Interviewer: The starting design is a nanobody with this sequence: EVQLVESGGGLVQPGRSLTLSCAASGFTFSMYEMGWYRQAPGKQRELVAAIDSEQTYYIDSVRGRFTISRDNAKNSIYLQMNSLRPEDTALYYCARFDFEPFPGGLQLYWGQGTQVTVSS

Its target is an Omphalotaceae protein annotated as "Tat pathway signal sequence": MVCTNFEPSPSLTSLVYSPAHTAFRYEVHQFSASFGSYITEYQGPPTEALDEKWHDLYRYGISQISGSEAEKLVDKTVPIPGDEDNYIISLEVFHQLHCLNLLRKSLYPDHYPTELFIHLEHCVDIIRQALLCNVDITPIPWRWSEFGQITVPRMDGSHGCVDFASIQKWAYDHQLRTEFNSSINLDLGSGVTSNQE

The predicted pose of the binder on its target:
């Protein structure tokens, strides 16, 4: 018998407008234990293929949106130079994954260039805030481990998740397509072309 | 050095078809998104179509008429242009997308372009 009387709570992210809301799809996703024979393709010593796999998670991390979408944002953003009907945003999850990748790379200092300590501290805190903002209350059962002769948590539970592939598809469809250099100041008042000095 | 060489342009009558090609060298081709841009006289260069390893993107004015494809073994992308209109007349550029979201930036690498002219 399947229990059908459970209704999940609305996502708290629906309280703040995002143009990516239309890409939300909910699914049940089983975690990997990430130990032993359950090592995922995101683990292991550095290789070019591993780095590309991680980069692909957040590759489309800057999006362009229309002026009408930009007007709905709680906090305003800047227009694209040379394409000023469109505006720049990033979705939080891509910055968070970029931060997590910096932390992963810091485990292999003989392979990767040293990252500034302050950037790594920033990344740790961003991940802490994300976890506290999106609290996962999935119960973890414990089981006896014959190998370790100790009772340990079972790490391969099923979780209610947003389908990340749908978010990546939205990001690709809205990927920035005009040349952009983030070192140029674009915030000129209402986020439109500036005739101001 | 990154090199992108477009070919296949020409003069065609409205309603006809044309296939553009772009040969790439100087980089690991399969790791980059590629695209076609076009520039009509007196207008800004605009995206036409883009392709990464598994996804394609088209602007609305060409959707259903143009098809982008890639062949990683030949380090090449193609643009099949069907049902050509006089409005499609432009210099067509092959482009490589150098996109990095953090810190953010997009730099495009361009070829020299190939002219497409659609006239009766």
């Amino acid at each position: 018998m399947v229990c059908t009387n459970f209704e999940p709570s609305p996502s708290l992210t629906s309280l703040v407008y995002s143009p990516a809301h239309t890409a939300f799809r909910y699914e049940v996703h089983q975690f990997s234990a990430s130990f032993g024979s359950y090592i995922t393709e995101y683990q292991g010593p550095p290789t070019e293929a591993l780095d590309e796999k991680w980069h692909d998670l957040y590759r489309y991390g800057i999006s362009q949106i229309s002026g009408s979408e930009a007007e709905k944002l709680v906090d305003k953003t800047v227009p694209i130079p040379g394409d000023e009907d469109n505006y720049i945003i990033s979705l939080e999850v891509f910055h968070q994954l970029h931060c997590l990748n910096l932390l992963r790379k810091s485990l292999y200092p003989d392979h990767y260039p040293t990252e500034l300590f302050i950037h790594l501290e920033h990344c740790v805190d961003i991940i802490r805030q994300a976890l506290l903002c999106n609290v996962d209350i999935t119960p973890i059962p414990w089981r006896w481990s014959e190998f370790g002769q100790i009772t340990v948590p079972r790490m391969d539970g099923s979780h209610g998740c947003v389908d990340f592939a749908s978010i990546q598809k939205w990001a690709y469809d809205h990927q920035l397509r005009t040349e952009f250099n983030s070192s140029i100041n674009l915030d000129l008042g209402s986020g439109v072309t500036s005739n101001q000095e | 050095e990154v090199q992108l060489v477009e070919s296949g342009g020409g003069l065609v009558q409205p309603g006809r078809s044309l296939t553009l090609s772009c040969a790439a060298s100087g980089f690991t081709f399969s790791m980059y998104e590629m695209g076609w841009y076009r520039q009509a006289p007196g207008k800004q260069r605009e995206l036409v179509a883009a392709i990464d390893s598994e996804q394609t993107y088209y602007i609305d004015s060409v959707r259903g008429r143009f098809t982008i494809s890639r062949d990683n073994a030949k380090n090449s992308i193609y643009l099949q242009m069907n049902s050509l209109r006089p409005e499609d007349t432009a210099l067509y550029y092959c482009a490589r997308f150098d996109f990095e979201p953090f810190p953010g930036g997009l730099q495009l690498y361009w070829g020299q372009g190939t002219q497409v002219t659609v006239s009766s």

How does the nanobody sit?

Designer: With each chain numbered sequentially, its CDR1 and CDR2 loops gather around target Tyr172. CDR3 reaches from the target's Phe94, His95 and His98 across to the loop spanning Leu176 to Ser182. All structures and outcomes here are predicted, not measured.

Interviewer: What does Q55W do in CDR2?

Designer: It is expected to enhance affinity, and this mutant becomes the working design. Glutamine touches only target Tyr172, while tryptophan also lies against Tyr60, Gln168 and Lys169. Its broad ring probably buries more surface.

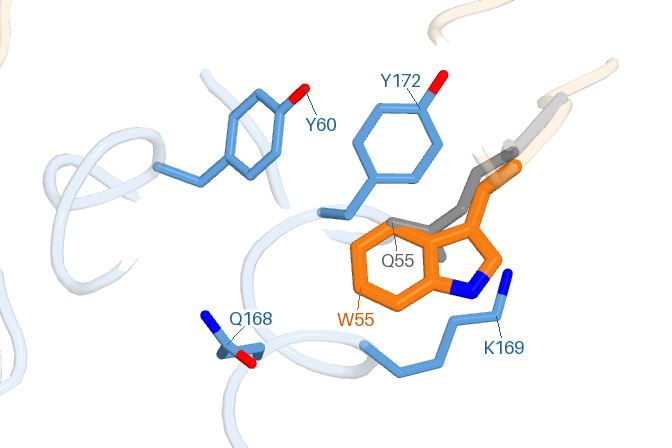
Q55W, with the old side chain gray, the new one orange, and target Tyr60, Gln168, Lys169 and Tyr172 blue. The close-ups each come from a single predicted structure, whose polar contacts are dashed; some don't hold up in repeat predictions, and the text doesn't count them.

Interviewer: And W55V?

Designer: Predicted affinity falls sharply, so Trp55 stays. No reliable binding pose emerges, perhaps because valine is too short to span that patch.

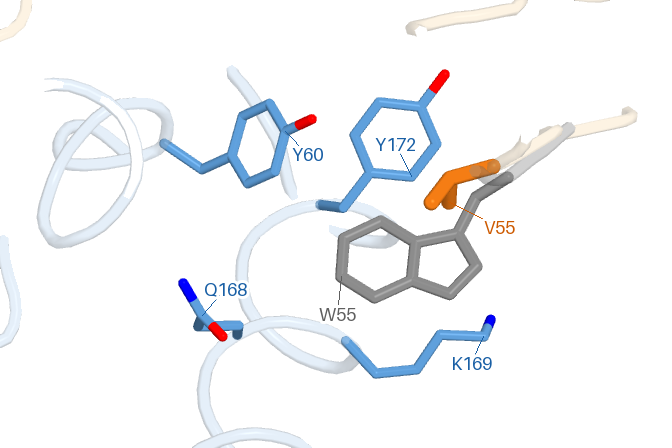
W55V beside target Tyr60, Gln168, Lys169 and Tyr172.

Interviewer: What about E33Q in CDR1 with F102V in CDR3?

Designer: The pair is expected to reduce affinity and is dropped. Gln33 keeps the hydrogen bonds to target Tyr172 and Gln175 but, being neutral, loses the salt bridge to Arg177. Val102 touches target His98 but lets go of Tyr58, Phe94 and His95. Either loss could matter.

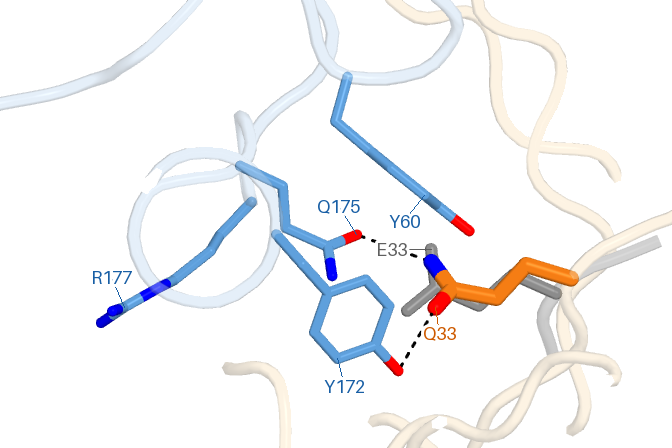
E33Q beside target Tyr172, Gln175 and Arg177.

Interviewer: How does L106G fare in CDR3?

Designer: Expected affinity hardly moves, and Leu106 remains. Glycine gives up packing along target residues Leu176 to Glu179 but preserves the backbone hydrogen bond to Phe180. Binder Phe99 shifts toward target Arg177 and Thr178, which may compensate.

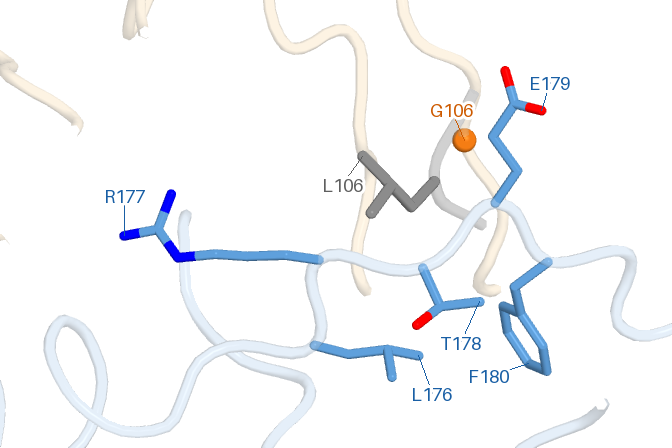
L106G along target residues Leu176 to Phe180.

Interviewer: And F99Y in the same loop?

Designer: It leaves predicted affinity about level and is not kept. Tyrosine hydrogen-bonds to target Gln175, Arg177 and the Leu176 backbone, but loses packing against Arg59, Ile62 and Leu176. The exchange seems to balance.

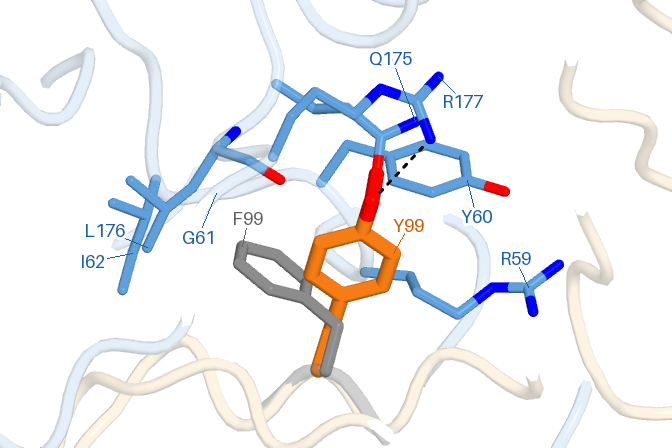
F99Y among target Tyr60, Gln175, Leu176 and Arg177.

Interviewer: What comes of Q107Y, further along CDR3?

Designer: No real change in affinity is expected, so Gln107 stays. Both side chains only graze target Glu179, apparently leaving the ring little to do.

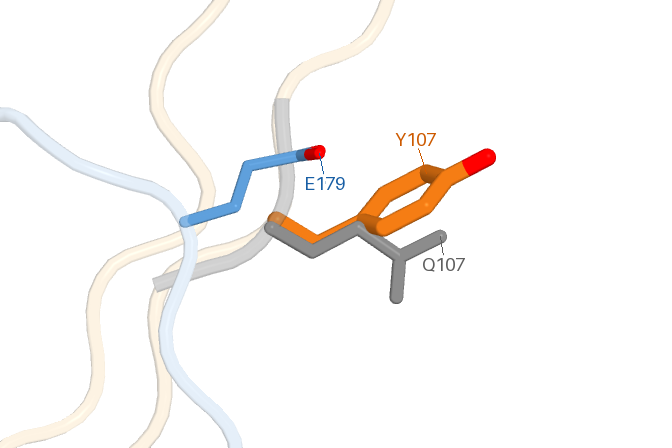
Q107Y near target Glu179.

Interviewer: What if D52P in CDR2 accompanies P101I in CDR3?

Designer: That is expected to reduce affinity greatly, and neither is kept. The mutant has no dependable pose. Proline cannot reproduce Asp52's hydrogen bond to target Tyr60, and removing Pro101 may reshape the loop against target Tyr58, Arg59 and Gly61. Their effects cannot be separated.

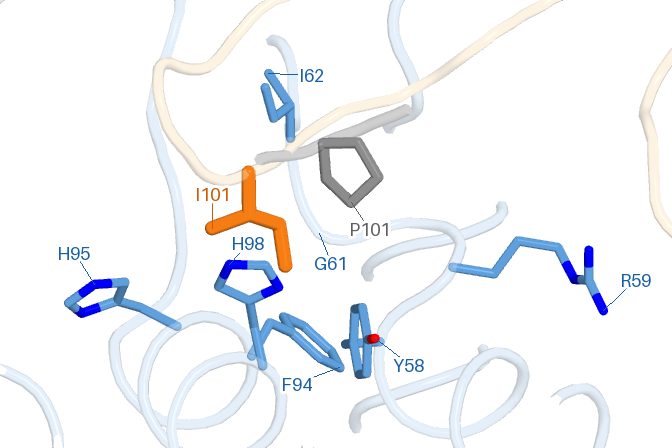
P101I near target Tyr58, Arg59 and Gly61.

Interviewer: And F102V alone?

Designer: A large loss of affinity is predicted, so Phe102 stays. Its ring normally nestles among target Tyr58, Phe94, His95 and His98, an aromatic cluster that valine probably cannot fill, and the pose becomes uncertain. The contacts do not explain why the loss is milder alongside E33Q.

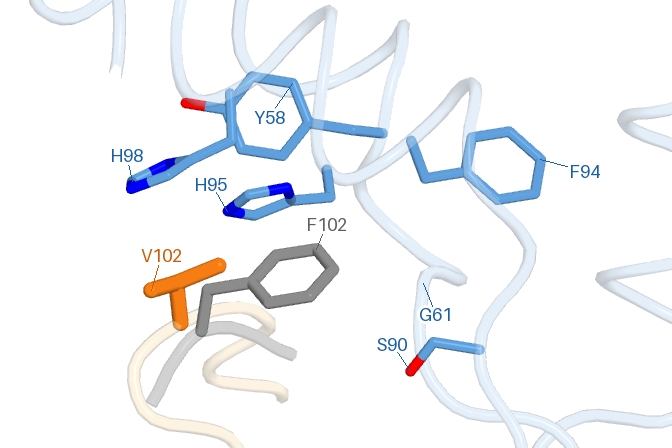
F102V among target Tyr58, Phe94, His95 and His98.

Interviewer: What does A50W do in CDR2?

Designer: It is expected to reduce affinity severely and is discarded. Alanine only brushes target Tyr172 and Arg177, but that need not mean there is spare room. Tryptophan may crowd the interface, though no trustworthy pose is available to confirm it.

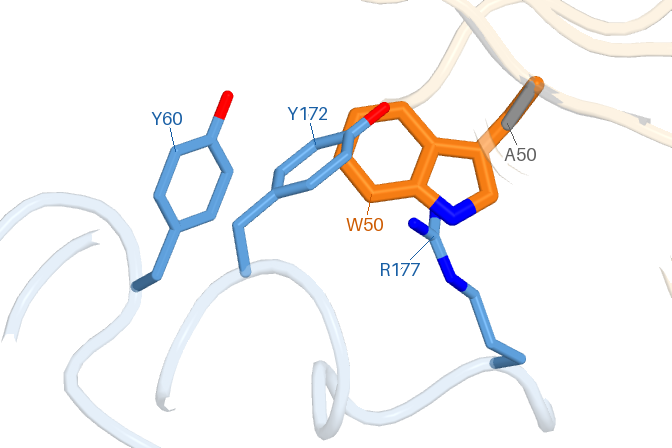
A50W laid onto the earlier design's pose, with target Tyr60, Tyr172 and Arg177.

Interviewer: How about E54R in CDR2 together with F99R?

Designer: Together they are expected to enhance affinity, and both enter the working design. Glu54 has no lasting contact, whereas Arg54 hydrogen-bonds to target Gln168. Arg99 trades most of phenylalanine's packing for hydrogen bonds to target Gln175 and the Leu176 backbone, despite the nearby positive charge of Arg177. Elsewhere, the Trp55 backbone gains a hydrogen bond to target Tyr172, while one each to target His55 and Ser182 disappears. Arginine's long polar reach may help, but neither mutation can take sole credit.

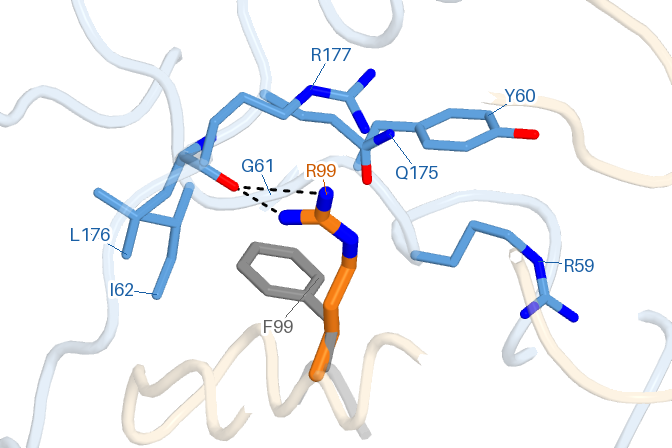
F99R among target Tyr60, Gln175, Leu176 and Arg177.

Interviewer: And G104Q in CDR3?

Designer: Modelled affinity drops steeply, so Gly104 remains. The backbone hydrogen bond to target Ser182 goes, and binder Leu106 loses its packing against target Thr178 and Glu179. The loop may need glycine's flexibility or small size.

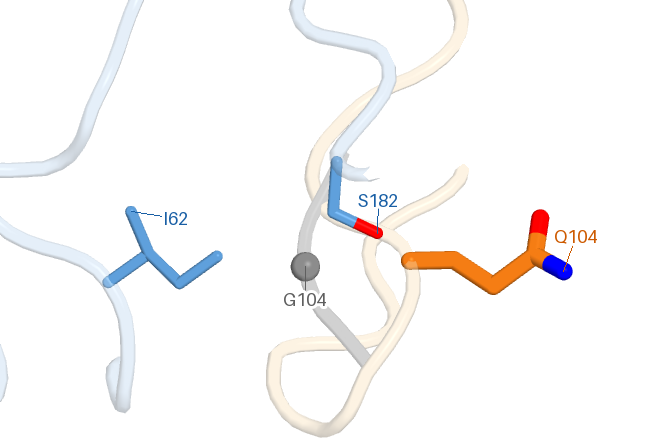
G104Q with target Ile62 and Ser182.

Interviewer: What happens with P101A?

Designer: Affinity is expected to stay much the same, and the working design is unchanged. Alanine rests against target Gly61 instead of Tyr58, with several contacts shifting elsewhere. Proline's rigid ring appears dispensable.

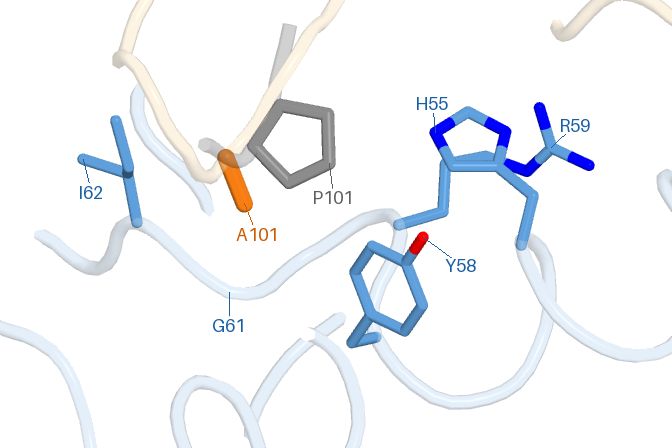
P101A near target Tyr58, Arg59 and Gly61.

Interviewer: Back in CDR2, what about W55D?

Designer: The prediction is greatly reduced affinity, so Trp55 is retained. As with valine, no convincing pose forms. A small, charged side chain presumably cannot replace the ring's packing across target Tyr60, Gln168, Lys169 and Tyr172.

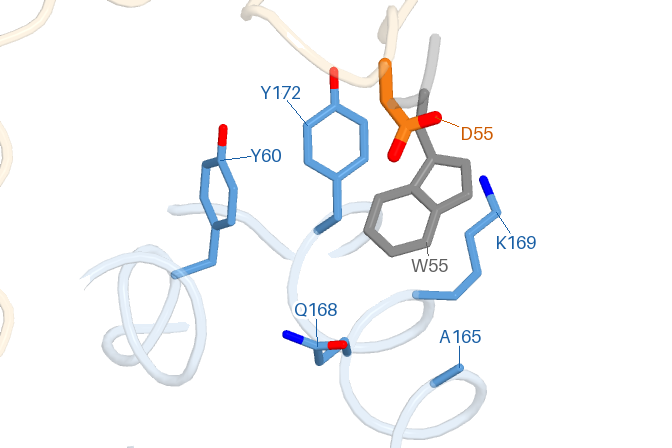
W55D beside target Tyr60, Gln168, Lys169 and Tyr172.

Interviewer: And G104R?

Designer: It is expected to reduce affinity sharply and is set aside. A backbone hydrogen bond to target Ser182 is still present, and only the contact between binder Pro101 and target Tyr58 is lost. That hardly explains the drop, but together with G104Q it suggests the loop's shape depends on glycine.

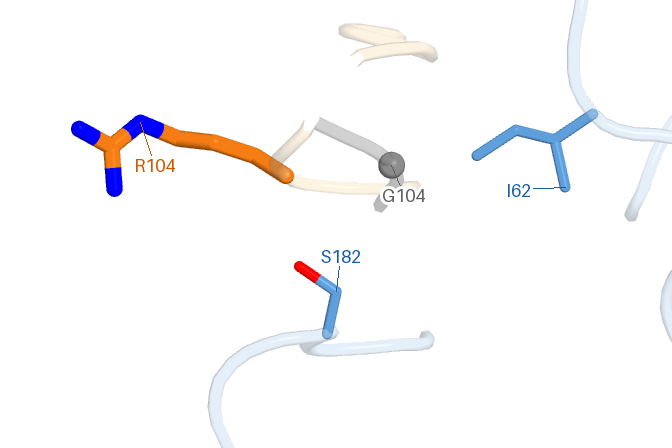
G104R with target Ile62 and Ser182.

Interviewer: What does P101E do?

Designer: Enhanced affinity is expected, and Glu101 joins the working design. In place of proline's contact with target Tyr58, it hydrogen-bonds to His55 and lies against Arg59. Since alanine makes little difference here, the benefit probably comes from glutamate's reach and carboxylate rather than from removing proline.

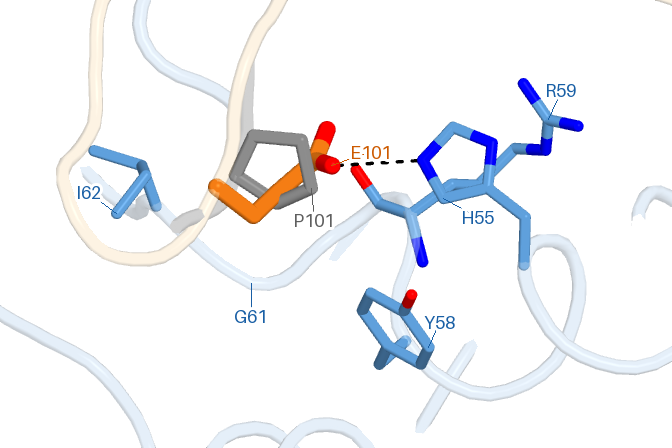
P101E near target His55, Tyr58 and Arg59.

Interviewer: How does W55Y with E101S compare?

Designer: This mutant is expected to reduce affinity and is not carried forward. Tyr55 covers the same target residues as tryptophan but lacks the backbone hydrogen bond to Tyr172. Ser101 bonds to the backbone of target Tyr58 and Arg59 instead of reaching His55. Either smaller side chain could be responsible.

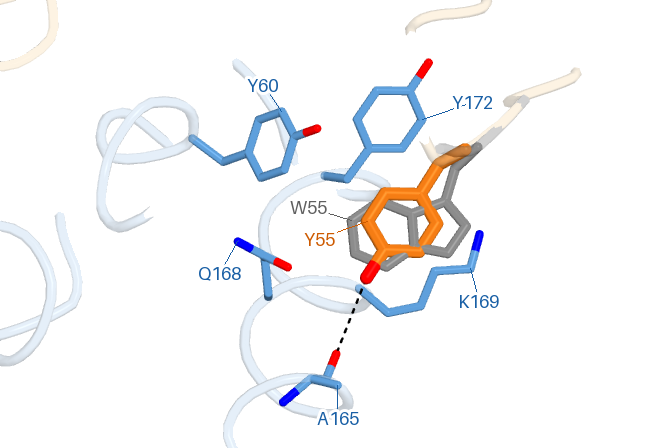
W55Y beside target Tyr60, Gln168, Lys169 and Tyr172.

Interviewer: And T56P in CDR2?

Designer: Predicted affinity goes down, so Thr56 stays. Threonine skims target Lys169, Tyr172 and Asp173, and proline only Tyr172. Such light contacts explain little, though proline may strain the backbone beside binder Trp55.

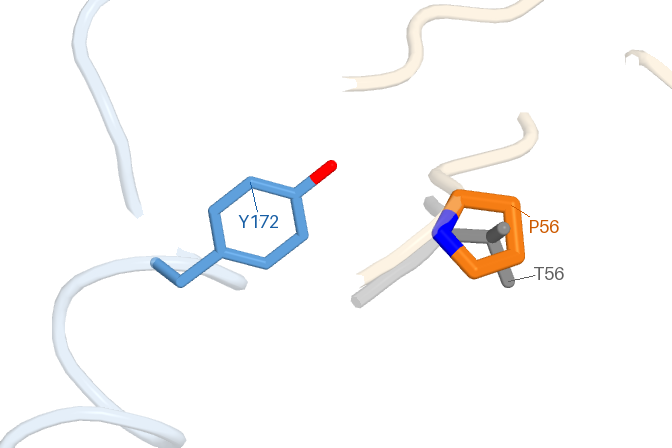
T56P near target Tyr172.

Interviewer: Which design ranks best overall?

Designer: The one carrying E54R, Q55W, F99R and P101E, which together are expected to enhance affinity greatly over the start. Its interface is confidently predicted, and its sequence is: EVQLVESGGGLVQPGRSLTLSCAASGFTFSMYEMGWYRQAPGKQRELVAAIDSRWTYYIDSVRGRFTISRDNAKNSIYLQMNSLRPEDTALYYCARFDREEFPGGLQLYWGQGTQVTVSS

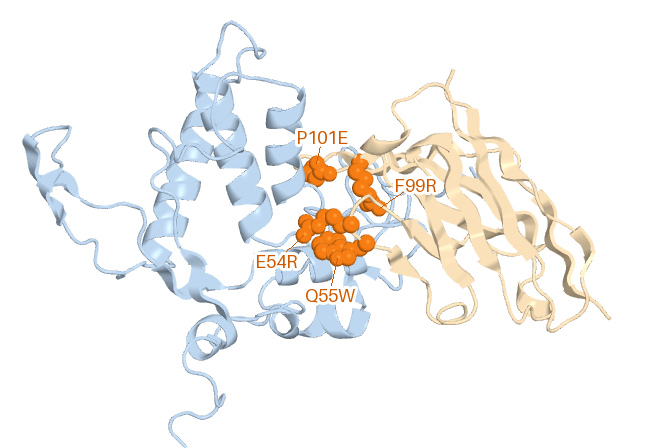
The whole final complex, with the target pale blue, the binder pale orange, and side chains that differ from the start as orange spheres.

Interviewer: So what does this target want from a binder?

Designer: The predictions favor two aromatic anchors: Trp55 spread over target Tyr60 and the helix bearing Tyr172, and Phe102 against target Phe94, His95 and His98. Around them, they favor long polar side chains: Glu101 toward target His55 and, as a pair, Arg54 and Arg99 toward target Gln168 and Gln175. The best design also retains Glu33's salt bridge to target Arg177 and Asp52's hydrogen bond to target Tyr60, though neither is tested alone.

Binder positions 106 and 107 appear more forgiving. The predictions argue against shrinking either anchor, adding bulk at Ala50, replacing Gly104, or putting proline at position 56.